A site lined with lysines and arginines, with exposed hydrophobic side chains among them, asks a binder to balance positive charge while covering nonpolar surface. The mostly helical LTXXQ motif family protein from Flavobacterium posed this problem for a 91-residue minibinder.

Target sequence: MKVTKILSILVLLTLLSFGQADKRDQIKQLKSARIAAALNLTAAESQKFWPLYLNSEEREYEIRHNKIRPINNKLEEKGGIDALSQKEALTNLILLETAEEEIFNLHKKLINDLKPVIGPKKILKLRKAEDDFNKLLLSKYKGKKD

Starting binder: MSDYDEIEDLYDDDDDDDYEDFQDIEEEVAQDDLETLVQAIASLLKAADSLAESDPETAQELLAMAAVLLIVGIIFGHPGLLAEVLEELNQ

The predicted pose of the binder on its target:
């Protein structure tokens, strides 16, 4: 990569830093940066890995945000679960089960797509890095509640 | 409330002082040694360059991730990180 191309990339990086990202984008970038450090991917692996991984993460977010979270928020309102009829509870239970199955299928597909790209050892490192990052986020959330 | 709902609460917080809220997370991201950060940033930049024409949206995300590692790595312990990344890219 030529020096002028490197300099252009650095200018772009500076401009991206001045672009205000919302909190979700900031957390997504921090998580993905941590994963990049943990996996030690080659350039060839990175080229194939990131489109697969980032697409899978976006689809999982859509399911959690649009299908699961609204139900959980409703269940946490005053009166909550006890205010539901048995029919309403069954409907919400089925919707949650369906959404969880969609997420399981996304994870299964991602693992299958990643096996030929990075191999099972790096997939295990990915899982550990994700678990470690989620624990970090949860510790910050719980500390904020204290 | 599930663990994922708690994570999404962090996404939806509109507090304007976000940098201070995430400083502990940024420090954790940058705790790897210099060589690890150099290799990760170089890998991201090379992949972004390779994807620039075919998948420019992903290329932009990879550039953003590299910027985060670079800036956070410099701030939290590796002032020579930029020079090392440039050296790695010129090999």
């Amino acid at each position: 990569m030529k020096v002028t191309k490197i300099l252009s990339i650095l200018v772009l990086l500076t401009l991206l830093s001045f672009g205000q990202a919302d909190k979700r984008d900031q957390i997504k970038q921090l998580k993905s940066a941590r994963i990049a450090a943990a996996l030690n991917l080659t350039a060839a692996e990175s080229q194939k890995f990131w489109p697969l991984y980032l697409n899978s993460e976006e689809r999982e977010y859509e399911i959690r945000h649009n299908k699961i979270r609204p139900i959980n928020n409703k269940l946490e309102e005053k009166g909550g679960i006890d205010a539901l009829s048995q029919k309403e509870a069954l409907t919400n239970l089925i919707l949650l089960e369906t959404a969880e199955e969609e997420i399981f299928n996304l994870h299964k597909k991602l693992i299958n797509d990643l096996k030929p790209v990075i191999g099972p050892k790096k997939i295990l490192k990915l899982r550990k890095a994700e678990d470690d990052f989620n624990k970090l986020l949860l510790s910050k959330y719980k500390g904020k509640k204290d | 409330m599930s663990d994922y709902d708690e994570i999404e609460d962090l996404y939806d917080d509109d507090d304007d002082d976000d940098y201070e809220d995430f400083q502990d997370i940024e420090e954790e991201v940058a705790q790897d040694d210099l060589e690890t950060l150099v290799q990760a940033i170089a890998s991201l930049l090379k992949a972004a360059d390779s994807l620039a024409e075919s998948d420019p949206e992903t290329a932009q995300e990879l550039l953003a991730m590299a910027a985060v590692l670079l800036i956070v790595g410099i701030i939290f312990g590796h002032p020579g990180l930029l020079a090392e990344v440039l050296e790695e890219l010129n090999q």

All structures here were predicted, and the verdicts on binding were computed from them rather than measured. Each variant was made from, and compared with, the best design so far.

E6L+D9N+Y11I, all in binder helix 1, ranked level with the starting design. L6 added target L138 to its packing, N9 traded a salt bridge to target R69 for a hydrogen bond, and I11 lost target Y61. Gains and losses may have cancelled.

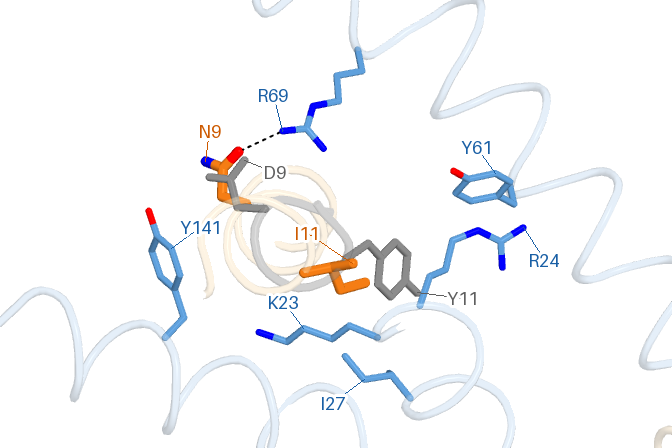
Y11I and D9N near target R24, I27, Y61 and R69, with old side chains in gray, new ones in orange and target residues in blue. Each close-up shows one of several predicted models, with close polar atoms joined by dashes; the text counts only contacts that most of the models share.

D9L+K46R+L62R was a large predicted loss. The binder could not be placed reliably, so its new contacts were unknown. Removing the acid paired with target R69, putting a charge against target W50 and enlarging the side chain beside target A43 could each have contributed.

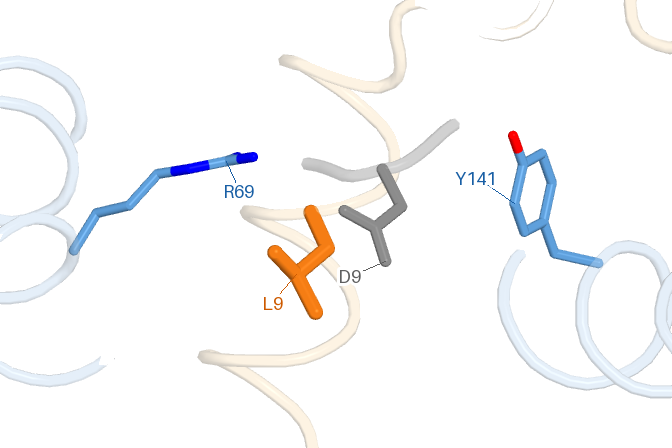
D9L beside target R69 and Y141.

F22Y+S50I left the ranking essentially unchanged. In helix 2, Y22 kept target I27 but no longer reached K23 or Q26. In helix 3, I50 lay against target Q47, as the serine had.

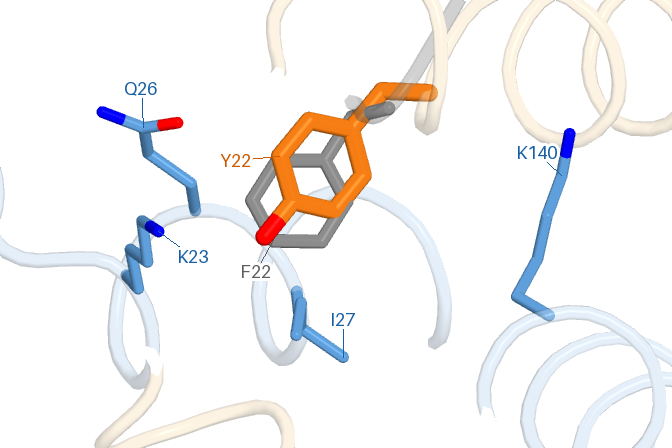
F22Y with target K23, Q26, I27 and K140.

E6M+L10V was computed to be neutral. Methionine spanned target L138 and Y141, while the shorter V10 gave up target L137, kept Y141 and formed a backbone hydrogen bond to K23.

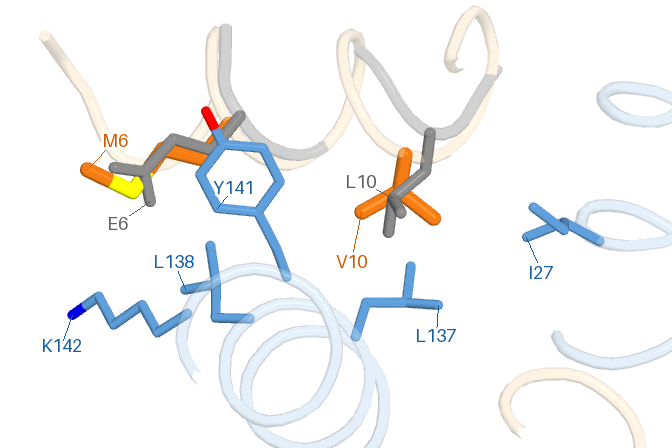
L10V and E6M near target L137, L138 and Y141.

E6Y+I7T+L69Y was predicted to destabilize the complex. The binder shifted, and positions 6 and 7 lost their hold on target N134, L137, L138 and Y141. Y69, in helix 4, still met target A33. Small, polar threonine may have suited the leucine patch poorly, but its effect was not separated from that of the two bulky rings.

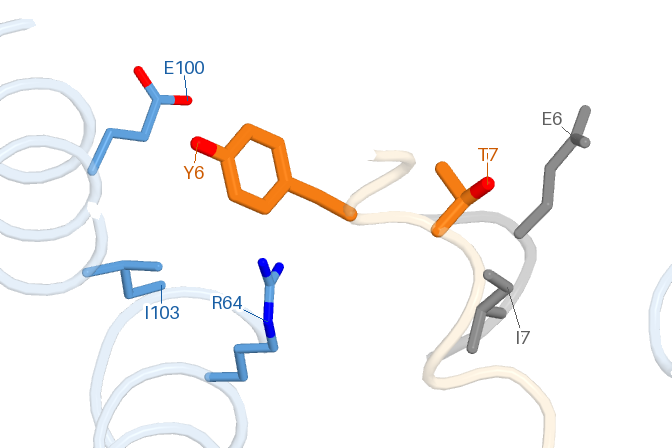
I7T and E6Y with target R64, E100 and I103, the old binder overlaid on the new pose.

E61L+L82F ranked lower. In helix 4, L61 stayed against target L54 but could not replace the glutamate's salt bridge to target K28, and F82 in helix 5 only grazed target S8. The missing charge pair was a plausible cause.

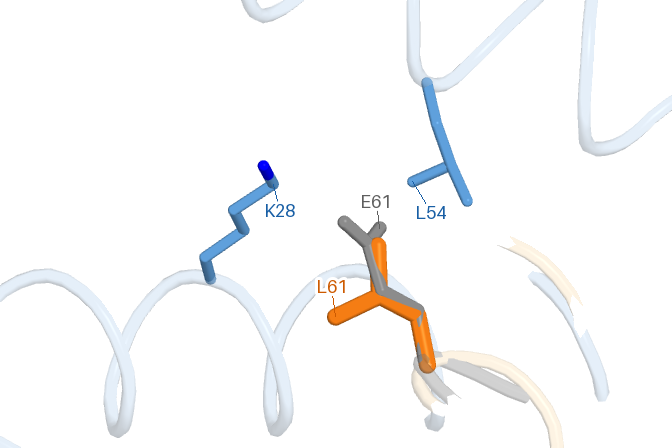
E61L beside target K28 and L54.

F22L+E28D+L37M brought no clear predicted change. L22 retained target Q26 and I27, and M37 remained at the fringe of the interface. D28 gained a salt bridge to target R34 while keeping L136, though the variant as a whole did not benefit.

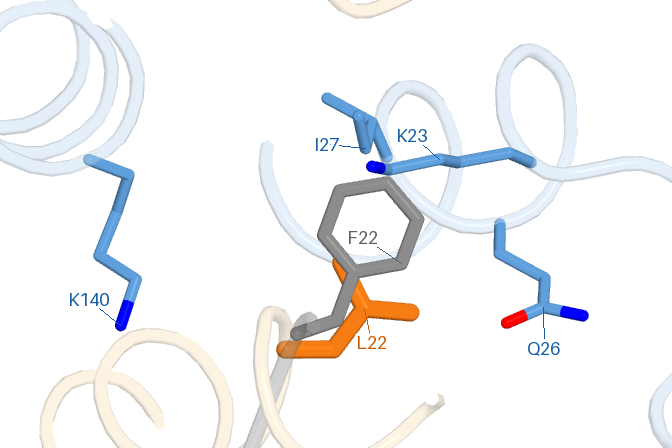
F22L with target K23, Q26, I27 and K140.

Y4R+D12P+E28Q ranked about the same. The binder moved, R4 lost target R64, and P12 exchanged a salt bridge to target R69 for contact with I27; Q28 stayed on target L136. Binder D13 now paired with target R69, perhaps compensating.

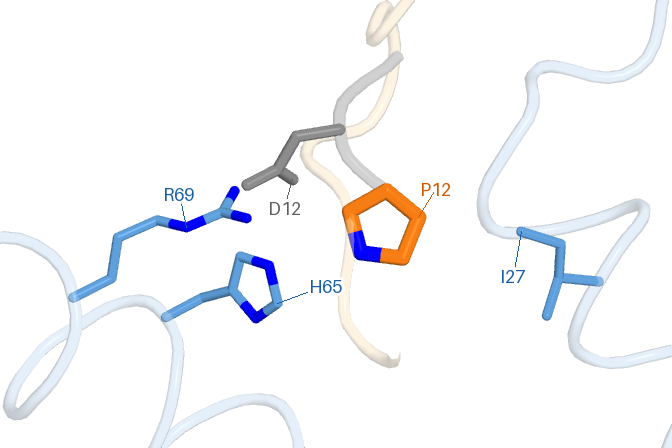
D12P with target I27, H65 and R69, the old binder superimposed on the new pose.

L37H+L51F+L70A was computed to be strongly unfavorable. F51 kept the leucine's contacts with target Q47 and P51, and positions 37 and 70 lost only glancing ones, so these contacts did little to explain the drop. The replaced leucines may have supported the binder's own fold.

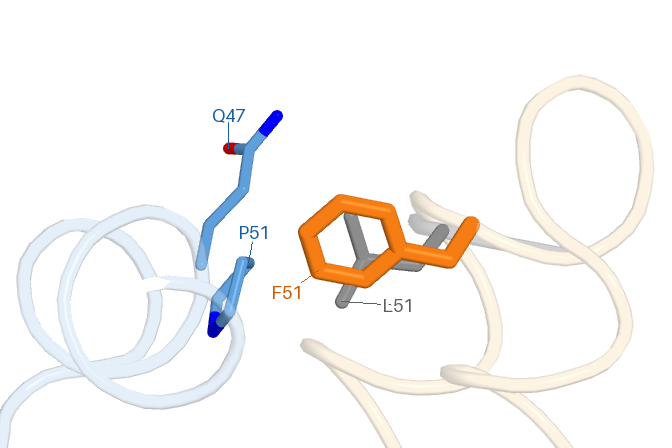
L51F beside target Q47 and P51.

With E6L+D17E, the ranking held steady. L6 rested on target L138 instead of Y141, and E17 in helix 2 merely brushed target K144. Again, a variant with a nonpolar side chain at position 6 offered no advantage.

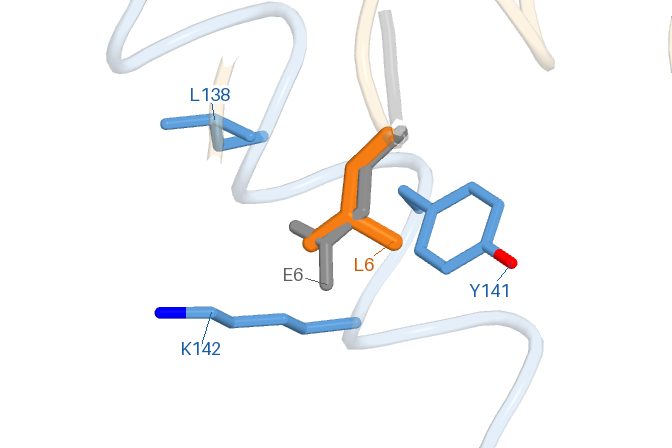
E6L with target L138, Y141 and K142.

D18N+Q39H was neither a predicted gain nor a loss. N18 reduced a salt bridge with target K23 to a hydrogen bond. H39, in helix 3, hydrogen-bonded to target N40 and the L41 backbone, possibly making up the difference.

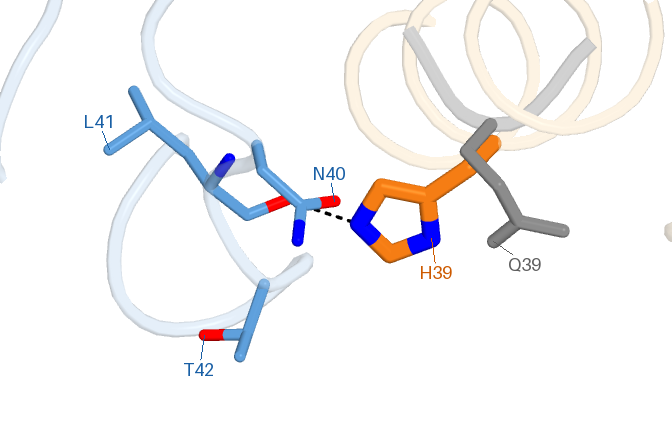
Q39H near target N40, L41 and T42.

Q31D+A47N came out as a predicted loss. D31 lost a faint contact with target R34. A47 had fitted against target S46 and Q47, whereas asparagine bonded to the backbone of target L41 and A43, and binder S43 lost its bond to target T42. The larger side chain may have disturbed a close fit despite its new hydrogen bonds.

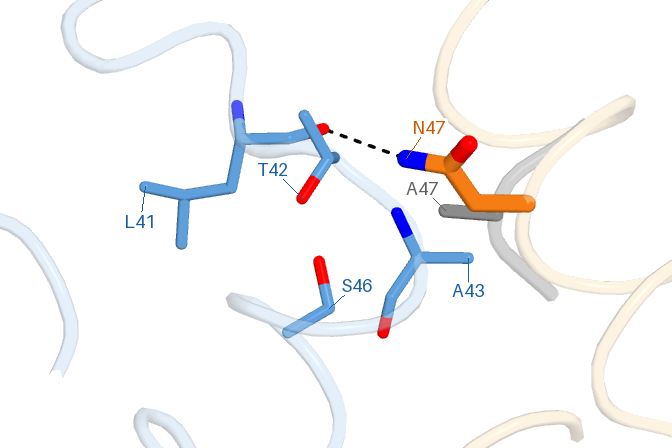
A47N with target L41, T42, A43 and S46, the old binder overlaid on the new pose.

D13S+D49K+L63R ranked alongside the starting design. In the loop after helix 1, S13 hydrogen-bonded to target K23 but lost the salt bridges to K23 and K144, the latter picked up by binder D15. K49 and R63 let go of target K5 and L12, suggesting that those contacts were dispensable.

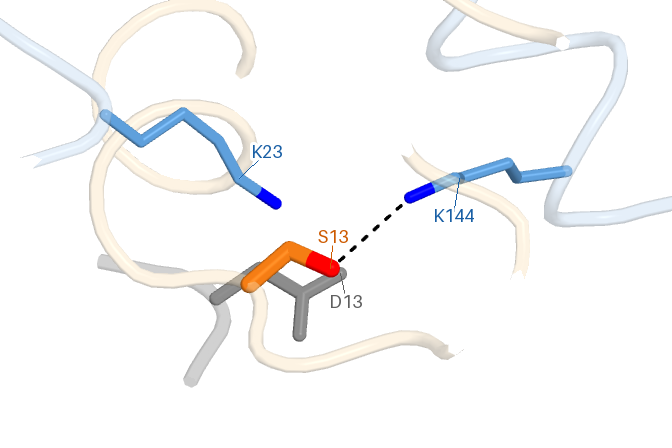
D13S with target K23 and K144.

L10I+Y11A+D18F made little computed difference, so the starting design remained the best so far. I10 preserved the packing on target L137 and Y141, A11 kept only target R24, and F18 gave up a salt bridge to lie along target K23 and Q26.

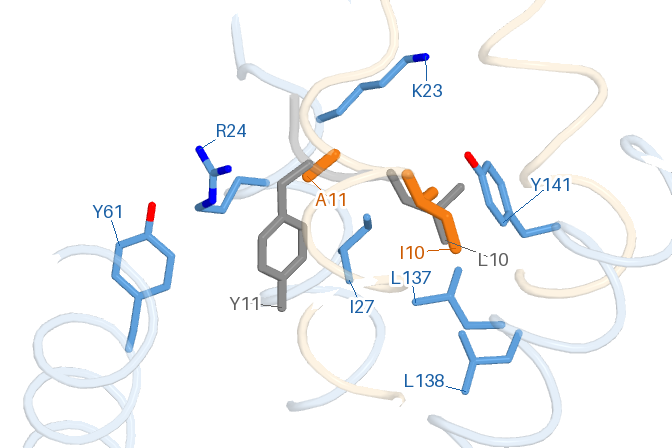
L10I and Y11A near target R24, I27, Y61, L137 and Y141.

A64G+M65I, in helix 4, ranked higher and was carried forward. Position 64 remained marginal, while I65 met target S32 and A33 where methionine had met S32 and W50. Binder I71 also reached target F18. Losing a methyl group beside a more compact, branched side chain may have let the helix settle better, though neither substitution was tested alone.

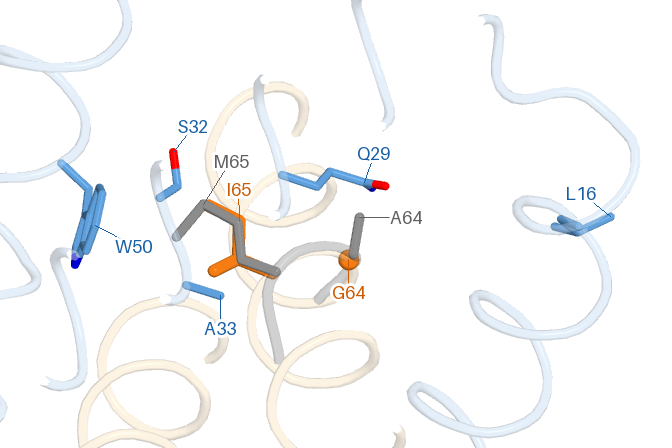
M65I and A64G with target L16, Q29, S32, A33 and W50.

D18F+D21V+E28D was predicted to stabilize the complex further and became the best design so far. Two acids in helix 2 traded salt bridges for packing, F18 on target K23 and I27, and V21 on target K140 and Y141. This probably worked because lysine offers a long hydrocarbon stem as well as a charge. D28 again paired with target R34. D18F and E28D had each appeared in neutral variants, but with different partners, so V21 could not be given sole credit.

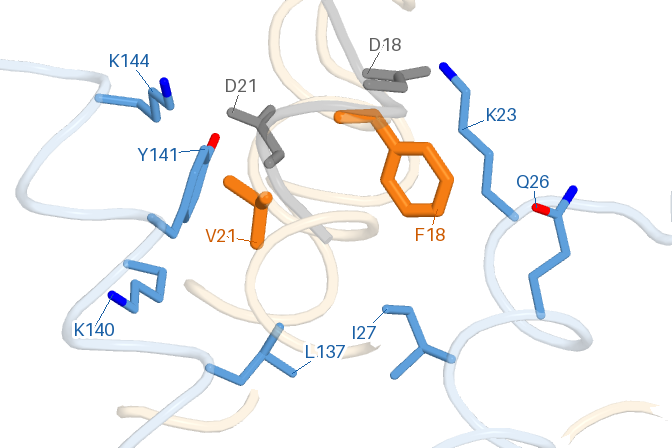
D21V and D18F near target K23, I27, K140, Y141 and K144.

D13S+V68T+L69F ranked far lower and was not kept. S13 lost the hydrogen bond and packing that aspartate now made with target Y141, T68 hydrogen-bonded to target Q29 instead of packing on it, and F69 extended from target A33 to A37. D13S had been tolerated earlier, so its role may have changed, or the helix 4 substitutions may have been responsible.

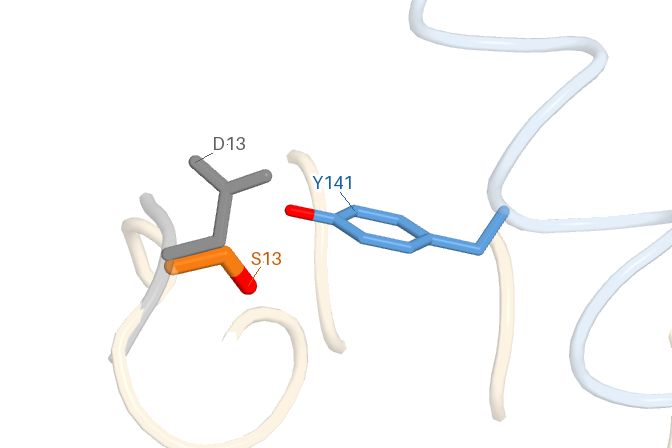
D13S beside target Y141.

The overall best design carried D18F+D21V+E28D+A64G+M65I and ranked far higher than the start, with a confidently predicted interface.

Final binder: MSDYDEIEDLYDDDDDDFYEVFQDIEEDVAQDDLETLVQAIASLLKAADSLAESDPETAQELLGIAAVLLIVGIIFGHPGLLAEVLEELNQ

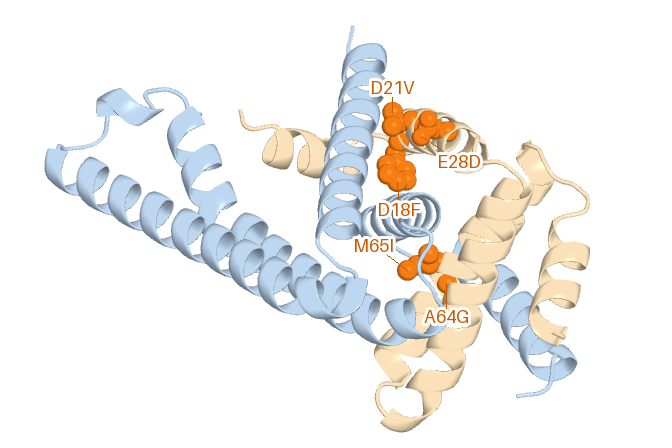
The final complex, with the target in pale blue, the binder in pale orange and the side chains that differ from the start as orange spheres.

The predictions favored a binder that combined well-placed acids with broad nonpolar packing. In helix 1, D5, E8, D9 and D12 surrounded target R69, while aliphatic I7 and L10 covered target L137, L138 and Y141. Helix 2 did best with hydrophobic F18, V21, F22 and I25 against target I27, L30, L136 and nearby lysines, and with D28 facing target R34. Helix 3 offered small S43 and A47 near target S46, and L44 to target W50. Helix 4 paired E61 with target K28 and, with glycine at 64, set aliphatic L62, I65 and L69 against target S32, A33 and W50.

The predictions disfavored variants with an aromatic ring at binder position 69, a polar residue at 7, a larger one at 47 or no acid at 61. They also went strongly against the variant that combined a charge at 62 with leucine at 9, and the one that replaced leucines 37, 51 and 70. Each of these cautions was inferred from substitutions made in combination.